Tuning an antibody interface against a copper chaperone

The starting design is an antibody Fv that sits against a copper chaperone from Burkholderiaceae, mainly through its heavy-chain loops. All structures and all gains, losses and ties described here are computational estimates, not measurements.

Target: MEFLLDHALDDEAARAVKHEIWRVDPDAKVQIDRATSRVTVDSWLFPEEFVVAFEDAGFTVRINDH

Starting design: VH: EVQLVESGGGLVQPGGSLRLSCAASGFTISSAYIHWVRQSPGKGLEWVARIYPNVGITRYADSVKGRFTISADTSKNTAYLQMNSLRAEDTAIYYCSRTERSPDKRIDYWGQGTLVTVSS VL: DIQMTQSPILLSASVGDRVTITCRASQDIKNYLAWYQQRTNGSPRLLIYSASNLQSGVPSRFSGSRSGTDFTLTISSLQPEDIADYYCQQYYTSLYTFGAGTKVEIK

Here is the predicted structure of the unmutated complex.
């Protein structure tokens, strides 16, 4: 699943986003494209479980479904 | 052997409250979604709520939002449904069910159900 | 919400018949559809997941297929133990929805 964030990620924000994703699913695989503000999450959970995590990390997020 | 055993159903007046329990065995509920799904003659099968007990994330059907609360006690391997402000249309058999870690998020096990009757 | 329209409501057939139950989704759900069997006084049992995958322990006479938003459960040769209610369910969204059910009986 892929998420589009509303602003660019620096190192601190990227770490915060990964932390919140792993809080939801500790086994998730996370790839961040900081240039495009896209986050790819490989998880067995529904995408909306992660929307709250991104919002708690200070982002507005859109699910970019395949 | 995976088992889900519901309890706590009964007769209750409109506006009343009831708490259902779902005791799980053969797996750890923290590794799964736990759902409540109800079945009535008028509405058939209706998904009610789910919890991901590992972090306590919950979701509710619009028909029960604000009235029902799903929770879990992972130390007892048990999920709960607190039902408040009960209405006649809440009358149903309540099933506990599971979605284990899988790519497709299917429900793969159901309990035997517990009957809730809301009547004057 | 995604509506699941299931037909027929009642299906009467003889032992050995090929029976077909259909389910239509109100929007594209990809292949995220399950079929459940519920015998009298029983709980739902998963038969088919991902539209066409047979759950472990389910007899091979059960099969599922998809054409767009139309989904089909087929019993190739109806057996007496297949008398039950059958439900489709979408899990494309986290707000799961079910078909109204099909009662299968022996005539």
């Amino acid at each position: 699943m892929e998420f589009l964030l509303d602003h660019a990620l620096d190192d601190e924000a990227a770490r915060a986003v990964k932390h919140e994703i792993w809080r939801v699913d500790p086994d998730a695989k996370v790839q961040i494209d900081r240039a495009t503000s896209r986050v790819t999450v490989d998880s067995w959970l529904f995408p909306e479980e992660f929307v709250v995590a991104f919002e708690d990390a200070g982002f507005t997020v859109r699910i970019n479904d395949h | 052997e995976v088992q889900l055993v519901e309890s706590g159903g009964g007769l209750v007046q409109p506006g009343g409250s009831l708490r259902l329990s779902c005791a799980a065995s053969g797996f750890t509920i923290s590794s799964a979604y736990i759902h409540w799904v109800r079945q009535s003659p008028g509405k058939g099968l209706e998904w009610v709520a789910r919890i991901y007990p590992n972090v306590g994330i919950t979701r509710y059907a619009d028909s029960v939002k604000g009235r029902f609360t799903i929770s879990a006690d992972t130390s007892k391997n048990t999920a709960y449904l607190q039902m408040n402000s009960l209405r006649a249309e809440d009358t149903a058999i309540y099933y506990c069910s599971r979605t284990e870690r899988s790519p497709d998020k299917r429900i793969d096990y159901w309990g035997q159900g517990t009957l809730v009757t809301v009547s004057s | 919400d995604i509506q699941m329209t299931q037909s027929p409501i009642l299906l009467s057939a003889s032992v050995g018949d090929r029976v077909t139950i259909t389910c239509r989704a109100s929007q594209d759900i990809k292949n995220y559809l399950a079929w459940y069997q519920q015998r009298t006084n029983g709980s739902p049992r998963l038969l088919i997941y991902s539209a066409s995958n047979l759950q472990s322990g389910v007899p091979s006479r059960f099969s599922g297929s998809r054409s767009g938003t139309d989904f089909t459960l087929t019993i190739s040769s109806l057996q007496p133990e297949d008398i039950a209610d059958y439900y489709c369910q979408q899990y494309y969204t986290s707000l799961y929805t079910f078909g109204a059910g099909t009662k299968v009986e022996i005539k």

Numbering is sequential along each chain, not by an antibody scheme. Heavy-chain Y33, Y52 and K105 gather around the target's W44, L45 and F46 loop, with light-chain S94 and Y96 against F46. Heavy-chain R50, R59 and R101 form salt bridges to target E49, E48 and D27, respectively. Each candidate is compared with the template, the best design so far.

Heavy-chain Y33 lies against target W44, L45, F46 and E49, hydrogen-bonding to E49 and the F46 backbone. Which is predicted to bind more tightly, the Y33E candidate or the template?

Result: The template. The candidate has no reliable modelled placement. Glutamate probably suffers from lacking the ring and bringing negative charge near E49.

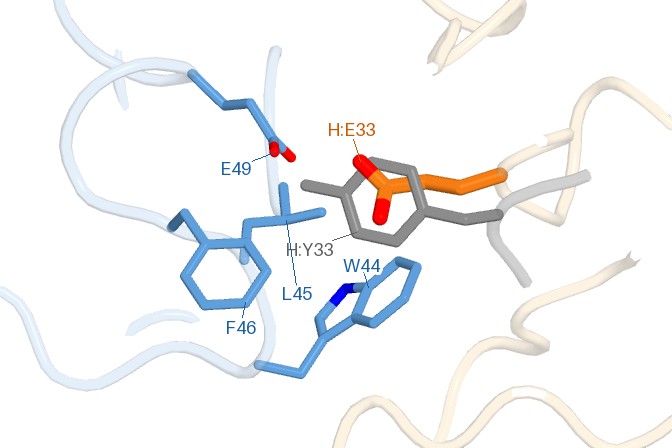
Heavy-chain Y33E beside target W44, L45, F46 and E49, with the old side chain gray, the new one orange and target residues blue. In every panel, a dashed line is a polar contact in that particular model; the text goes by what most predictions agree on, which may be fewer bonds.

Heavy-chain N54 grazes target V24, heavy-chain V55 rests on it, and light-chain Y96 meets F46. Do N54H, V55T and Y96F together reduce predicted affinity?

Result: No, it stays about the same. H54 reaches V24 and hydrogen-bonds to the target's R23 backbone, while T55 and F96 keep the old contacts. An added hydrogen bond does not guarantee a gain.

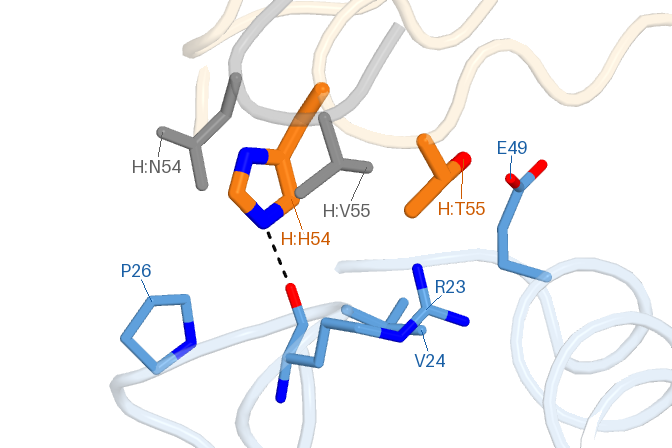
Heavy-chain V55T and N54H near target R23 and V24.

Heavy-chain Y33 and Y52 both contact target W44 and L45, while light-chain N53 has no lasting contact. What happens to binding with Y33F, Y52L and N53T?

Result: It is predicted to stay level. F33 loses the hydrogen bonds and F46 contact, L52 keeps only L45, and T53 stays clear. The remaining nonpolar contact may be enough.

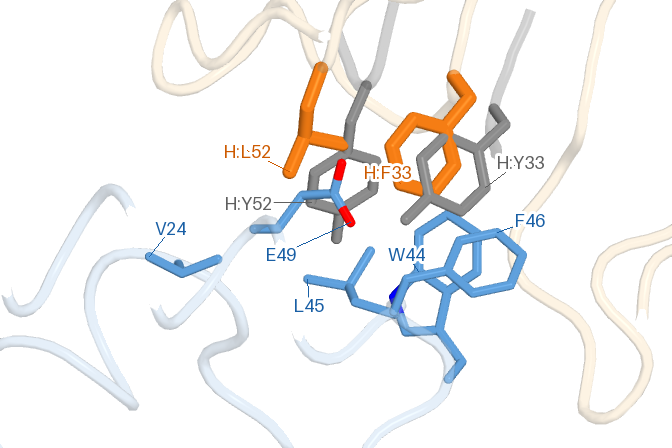
Heavy-chain Y33F and Y52L near target W44, L45, F46 and E49.

Heavy-chain S31 only brushes target W44. Which should bind more tightly, the S31N candidate or the template?

Result: Neither; they look equivalent in the model. Asparagine is just as peripheral.

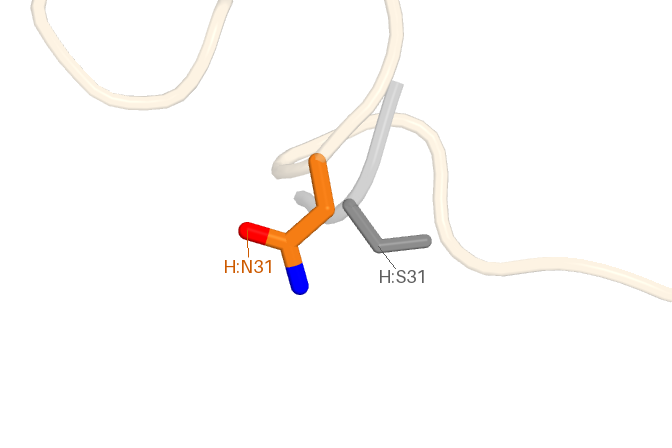
Heavy-chain S31N, with no target residue close enough to draw.

Heavy-chain A32 and E100 skim target W44, and heavy-chain I57 leans on E49. Do A32S, I57V and E100Y lower predicted affinity?

Result: No, it is essentially unchanged. S32 and Y100 remain marginal, and V57 still offers E49 only a nonpolar surface.

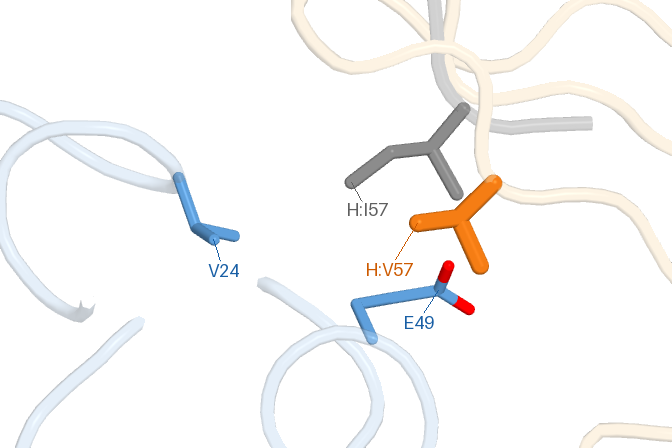
Heavy-chain I57V near target V24 and E49.

Heavy-chain T99 grazes target W44. Light-chain Y92 and T93 graze F46, with Y92 also near target D65. What happens to binding with T99F, Y92K and T93V?

Result: It is predicted to deteriorate, and no dependable pose emerges. The old contacts are too faint to explain this, though phenylalanine might crowd position 99.

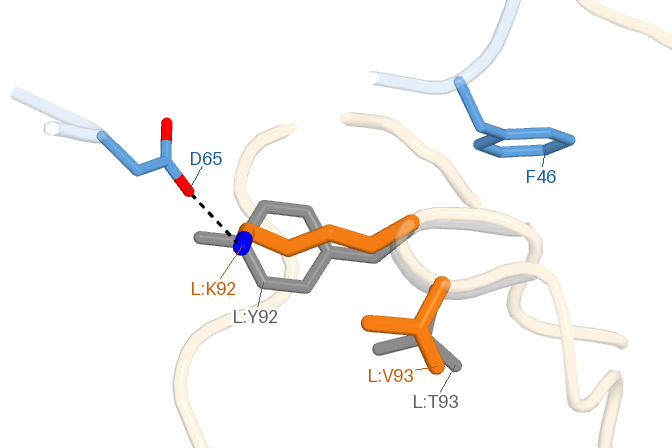
Light-chain Y92K and T93V near target F46 and D65.

Heavy-chain Y33 covers the target's W44 loop, while heavy-chain R59 and R101 pair with E48 and D27. Which is expected to bind more tightly, the template or a candidate with Y33R, R59Y and R101L?

Result: The template, by far. The candidate cannot be placed with confidence. Losing a central ring along with the charge pairs is a plausible cause, but the effects cannot be separated.

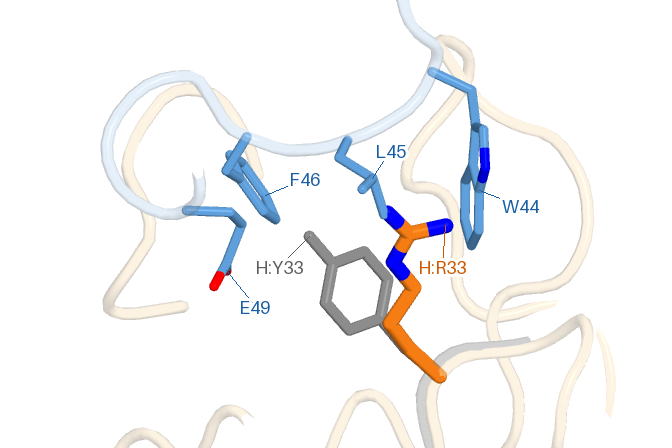
Heavy-chain Y33R, laid onto the earlier design's pose, near target W44, L45, F46 and E49.

Heavy-chain Y33 and Y52 press on target W44 and L45, and heavy-chain S102 brushes W44. Do Y33F, Y52K and S102R reduce predicted affinity?

Result: Yes, and the pose becomes uncertain. Y33F was tolerated alongside Y52L, so suspicion falls on the new positive charges, particularly lysine beside a nonpolar patch.

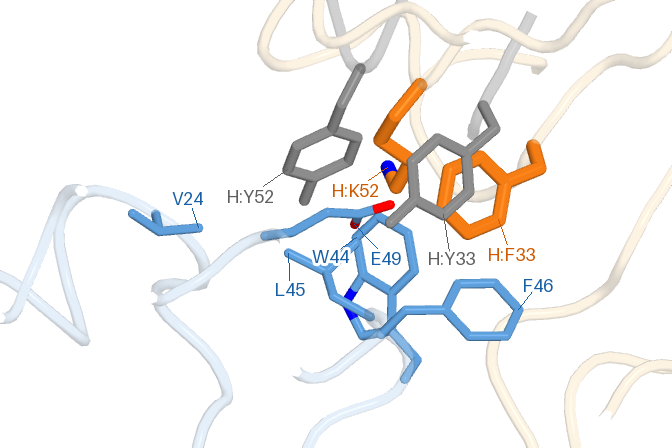
Heavy-chain Y33F and Y52K near target W44, L45, F46 and E49.

Heavy-chain I57 sets a hydrocarbon side chain against target E49. What happens to binding with I57T?

Result: It is predicted to improve, and this candidate becomes the template. T57 keeps the contact and adds a hydrogen bond to E49. Its hydroxyl probably matters, because similarly sized valine brought no gain in an earlier combination.

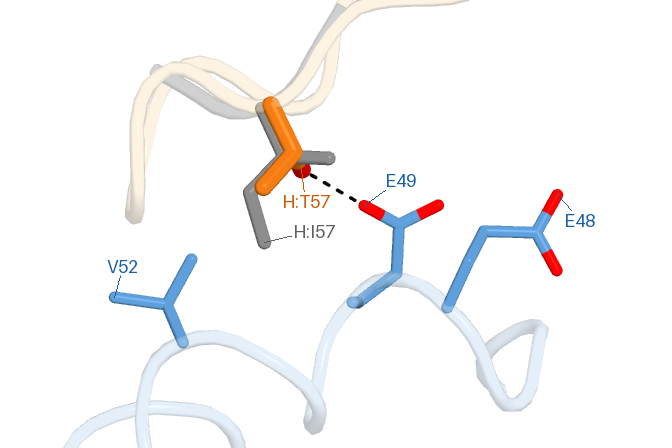
Heavy-chain I57T, with the old binder laid onto the new pose, near target E48, E49 and V52.

Heavy-chain V55 rests on target V24. Which should bind more tightly, a candidate with V55T alone or the template?

Result: The template is predicted to. T55 only skims V24 and E49, although heavy-chain Y52 picks up contact with W44. In this setting, a hydroxyl seems to loosen a useful nonpolar contact.

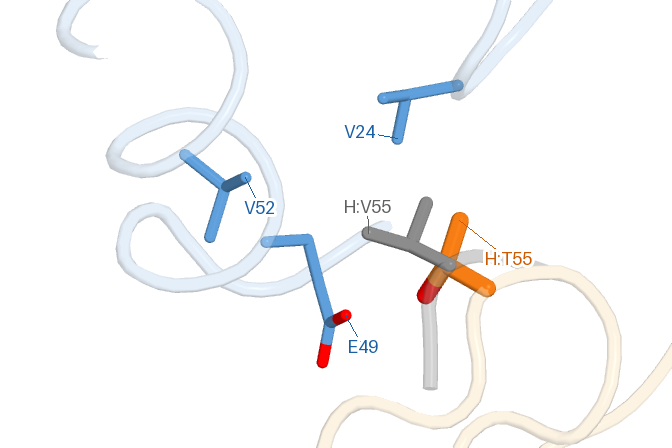
Heavy-chain V55T near target V24, E49 and V52.

Heavy-chain S31 still just brushes target W44. Does S31N reduce predicted affinity now that T57 is present?

Result: No, it leaves it much as it is. N31 again stays at the margin.

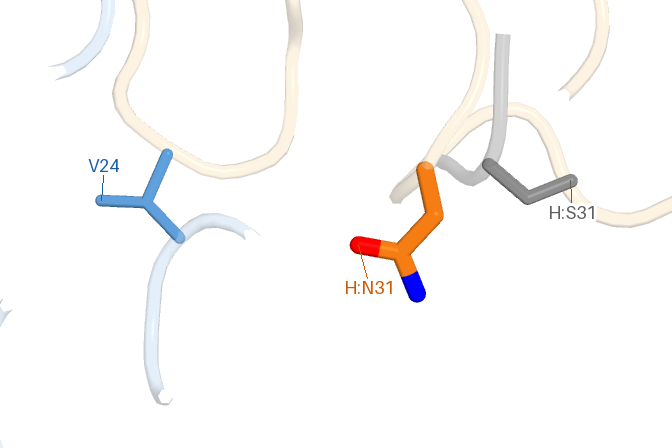
Heavy-chain S31N near target V24.

Heavy-chain S31 and E100 graze target W44, while heavy-chain R101 contacts W44 and bridges to D25 and D27. What happens to binding with S31Y, E100A and R101Y?

Result: It is expected to hold steady. Y101 keeps W44 without the salt bridges, and A100 stays peripheral. Y31 reaches target P26, and heavy-chain N54 hydrogen-bonds to the R23 backbone, perhaps offsetting the loss.

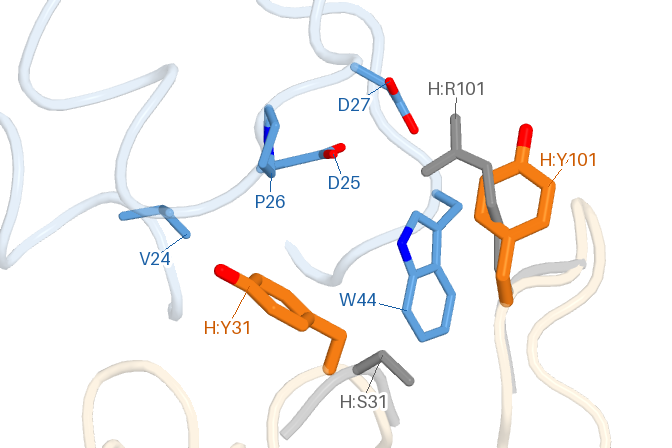
Heavy-chain R101Y and S31Y near target D25, P26, D27 and W44.

Heavy-chain N54 skims target R23 and V24, light-chain Y92 skims F46, and light-chain Y32 has no lasting contact. Which is predicted to bind more tightly, the template or a candidate with N54H, Y32D and Y92N?

Result: The candidate, which becomes the template. H54 lies against V24 and hydrogen-bonds to the R23 backbone, while D32 and N92 make little or no contact. Target W44 gains heavy-chain Y52 as a packing partner and loses K105. Histidine makes the clearest new contacts, but no candidate isolates its effect.

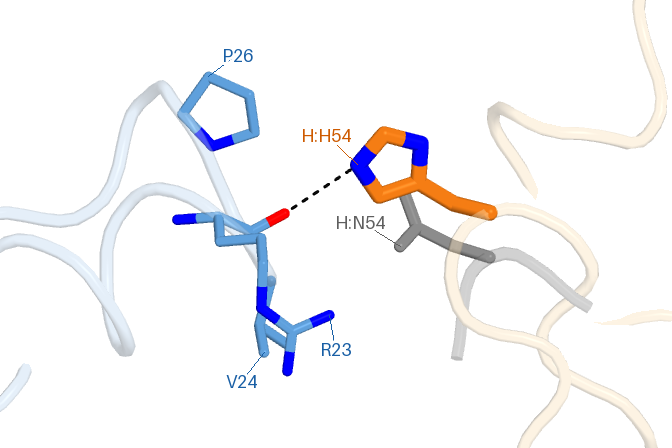
Heavy-chain N54H near target R23, V24 and P26.

Heavy-chain V55 meets target V24, heavy-chain E100 grazes W44, and light-chain Y96 meets F46. Do V55T, E100Y and Y96F lower predicted affinity?

Result: No, they raise it, and all three enter the template. T55 and F96 keep their contacts, while Y100 has no steady one. Heavy-chain R50 gains a salt bridge to target E48 as R101 loses its bridge to D25. These shifts do not clearly explain the gain. Each mutation appeared earlier without benefit, so context probably matters.

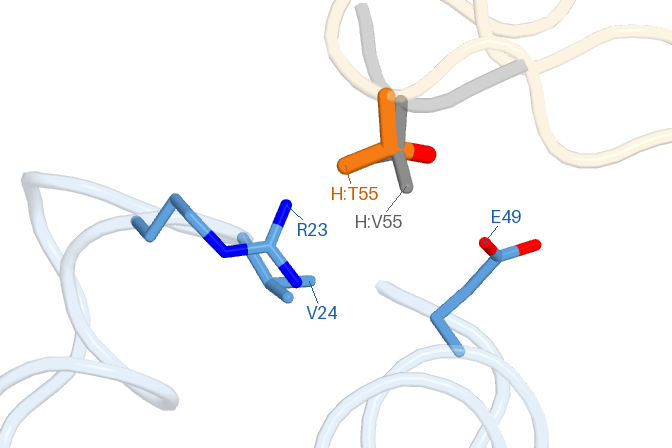
Heavy-chain V55T near target R23, V24 and E49.

Heavy-chain Y52 now hydrogen-bonds to the target's V24 backbone and contacts W44, L45 and E49. Light-chain T93 grazes F46, while light-chain S94 rests on it and hydrogen-bonds to E48. What happens to binding with Y52R, T93V and S94H?

Result: It is predicted to deteriorate sharply, with no trustworthy pose. Arginine may suit the nonpolar patch poorly, and histidine may not fit where serine does.

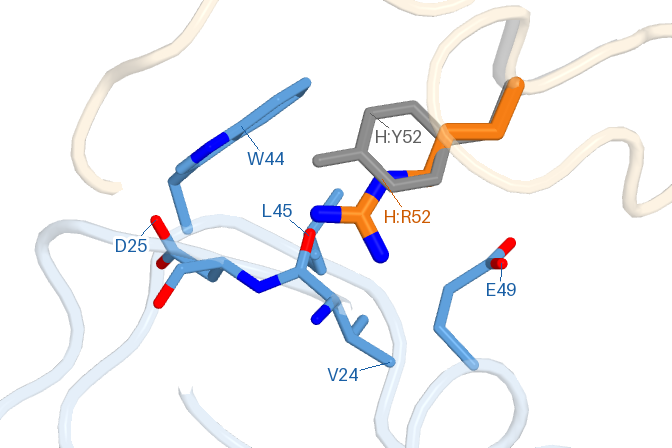
Heavy-chain Y52R, laid onto the earlier design's pose, near target V24, W44, L45 and E49.

Heavy-chain T99 makes only glancing contact with target W44. Which should bind more tightly, the T99Y candidate or the template?

Result: The prediction favors the template. Y99 reaches W44 and F46, but heavy-chain K105 loses L45 and its hydrogen bond to the W44 backbone. Heavy-chain R50 loses F46, though it gains a bridge to E49. The ring appears to displace its neighbors, consistent with the earlier setback involving T99F.

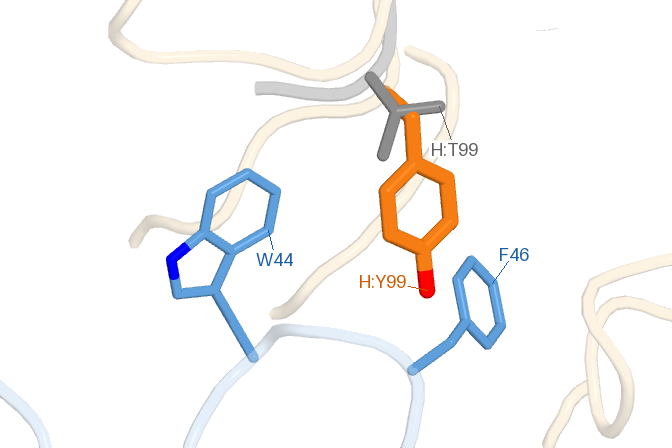
Heavy-chain T99Y near target W44 and F46.

Heavy-chain R50 and light-chain F96 both contact target F46. R50 also pairs with E48, and heavy-chain Y52 hydrogen-bonds to the V24 backbone. Do R50H, Y52F and F96V reduce predicted affinity?

Result: Yes, greatly. H50 keeps F46 but loses the salt bridge, F52 keeps its packing but loses the hydrogen bond, and V96 falls short of the target. Together these losses probably outweigh a new hydrogen bond from heavy-chain T55 to E49.

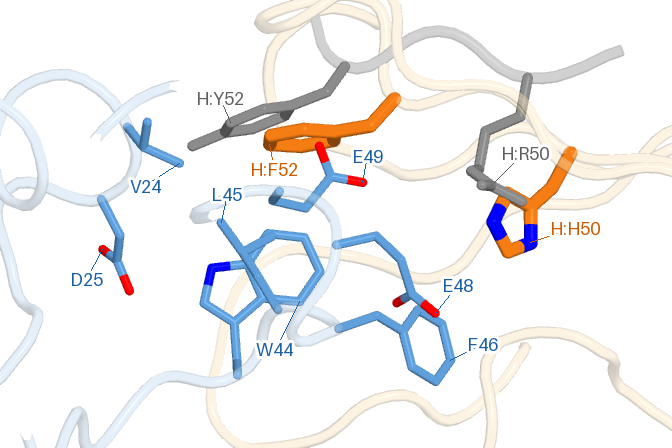
Heavy-chain Y52F and R50H near target V24, W44, F46 and E48.

Heavy-chain Y52 spans target V24, W44, L45 and E49. Heavy-chain K105 hydrogen-bonds to the W44 backbone and lies along L45 and F46, and light-chain Y91 brushes F46. What happens to binding with Y52S, K105E and Y91N?

Result: It is predicted to fall steeply, and the model finds no convincing placement. Serine cannot cover what tyrosine does, and glutamate cannot donate lysine's hydrogen bond, so both may contribute.

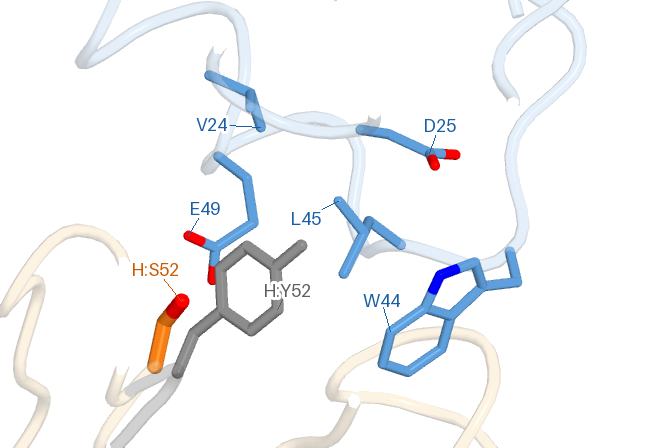
Heavy-chain Y52S, laid onto the earlier design's pose, near target V24, W44, L45 and E49.

The best design overall carries heavy-chain N54H, V55T, I57T and E100Y with light-chain Y32D, Y92N and Y96F. It is predicted to bind far better than the starting design, through a confidently modelled interface.

Final design: VH: EVQLVESGGGLVQPGGSLRLSCAASGFTISSAYIHWVRQSPGKGLEWVARIYPHTGTTRYADSVKGRFTISADTSKNTAYLQMNSLRAEDTAIYYCSRTYRSPDKRIDYWGQGTLVTVSS VL: DIQMTQSPILLSASVGDRVTITCRASQDIKNDLAWYQQRTNGSPRLLIYSASNLQSGVPSRFSGSRSGTDFTLTISSLQPEDIADYYCQQYNTSLFTFGAGTKVEIK

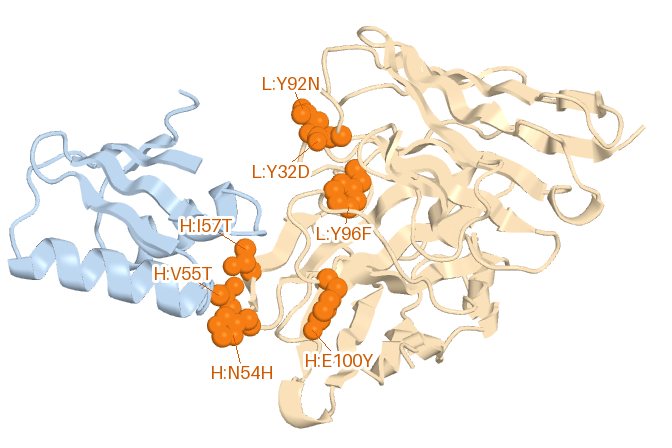
The final complex, with the target pale blue, the binder pale orange and side chains that differ from the start as orange spheres.

The predictions favor covering the target's W44, L45 and F46 with rings: tyrosines at heavy-chain 33 and 52 and an aromatic at light-chain 96, although phenylalanine at 33 with leucine at 52 is tolerated. Heavy-chain K105 adds a backbone hydrogen bond to this loop.

Around that core, the target's acidic residues appear to want hydrogen-bond donors and positive charge. Threonine at heavy-chain 57, facing E49, is the only mutation shown to help on its own. Heavy-chain R50 and R59 and light-chain S94 serve E48, while heavy-chain R101 pairs with D27 but looks more replaceable. Histidine at heavy-chain 54 suits the R23 and V24 edge, and the value of threonine at 55 depends on context.

The predictions discourage charged residues at heavy-chain 33 or 52, bulky rings at heavy-chain 99, and removing several established contacts at once, though much of this evidence comes from combined mutations.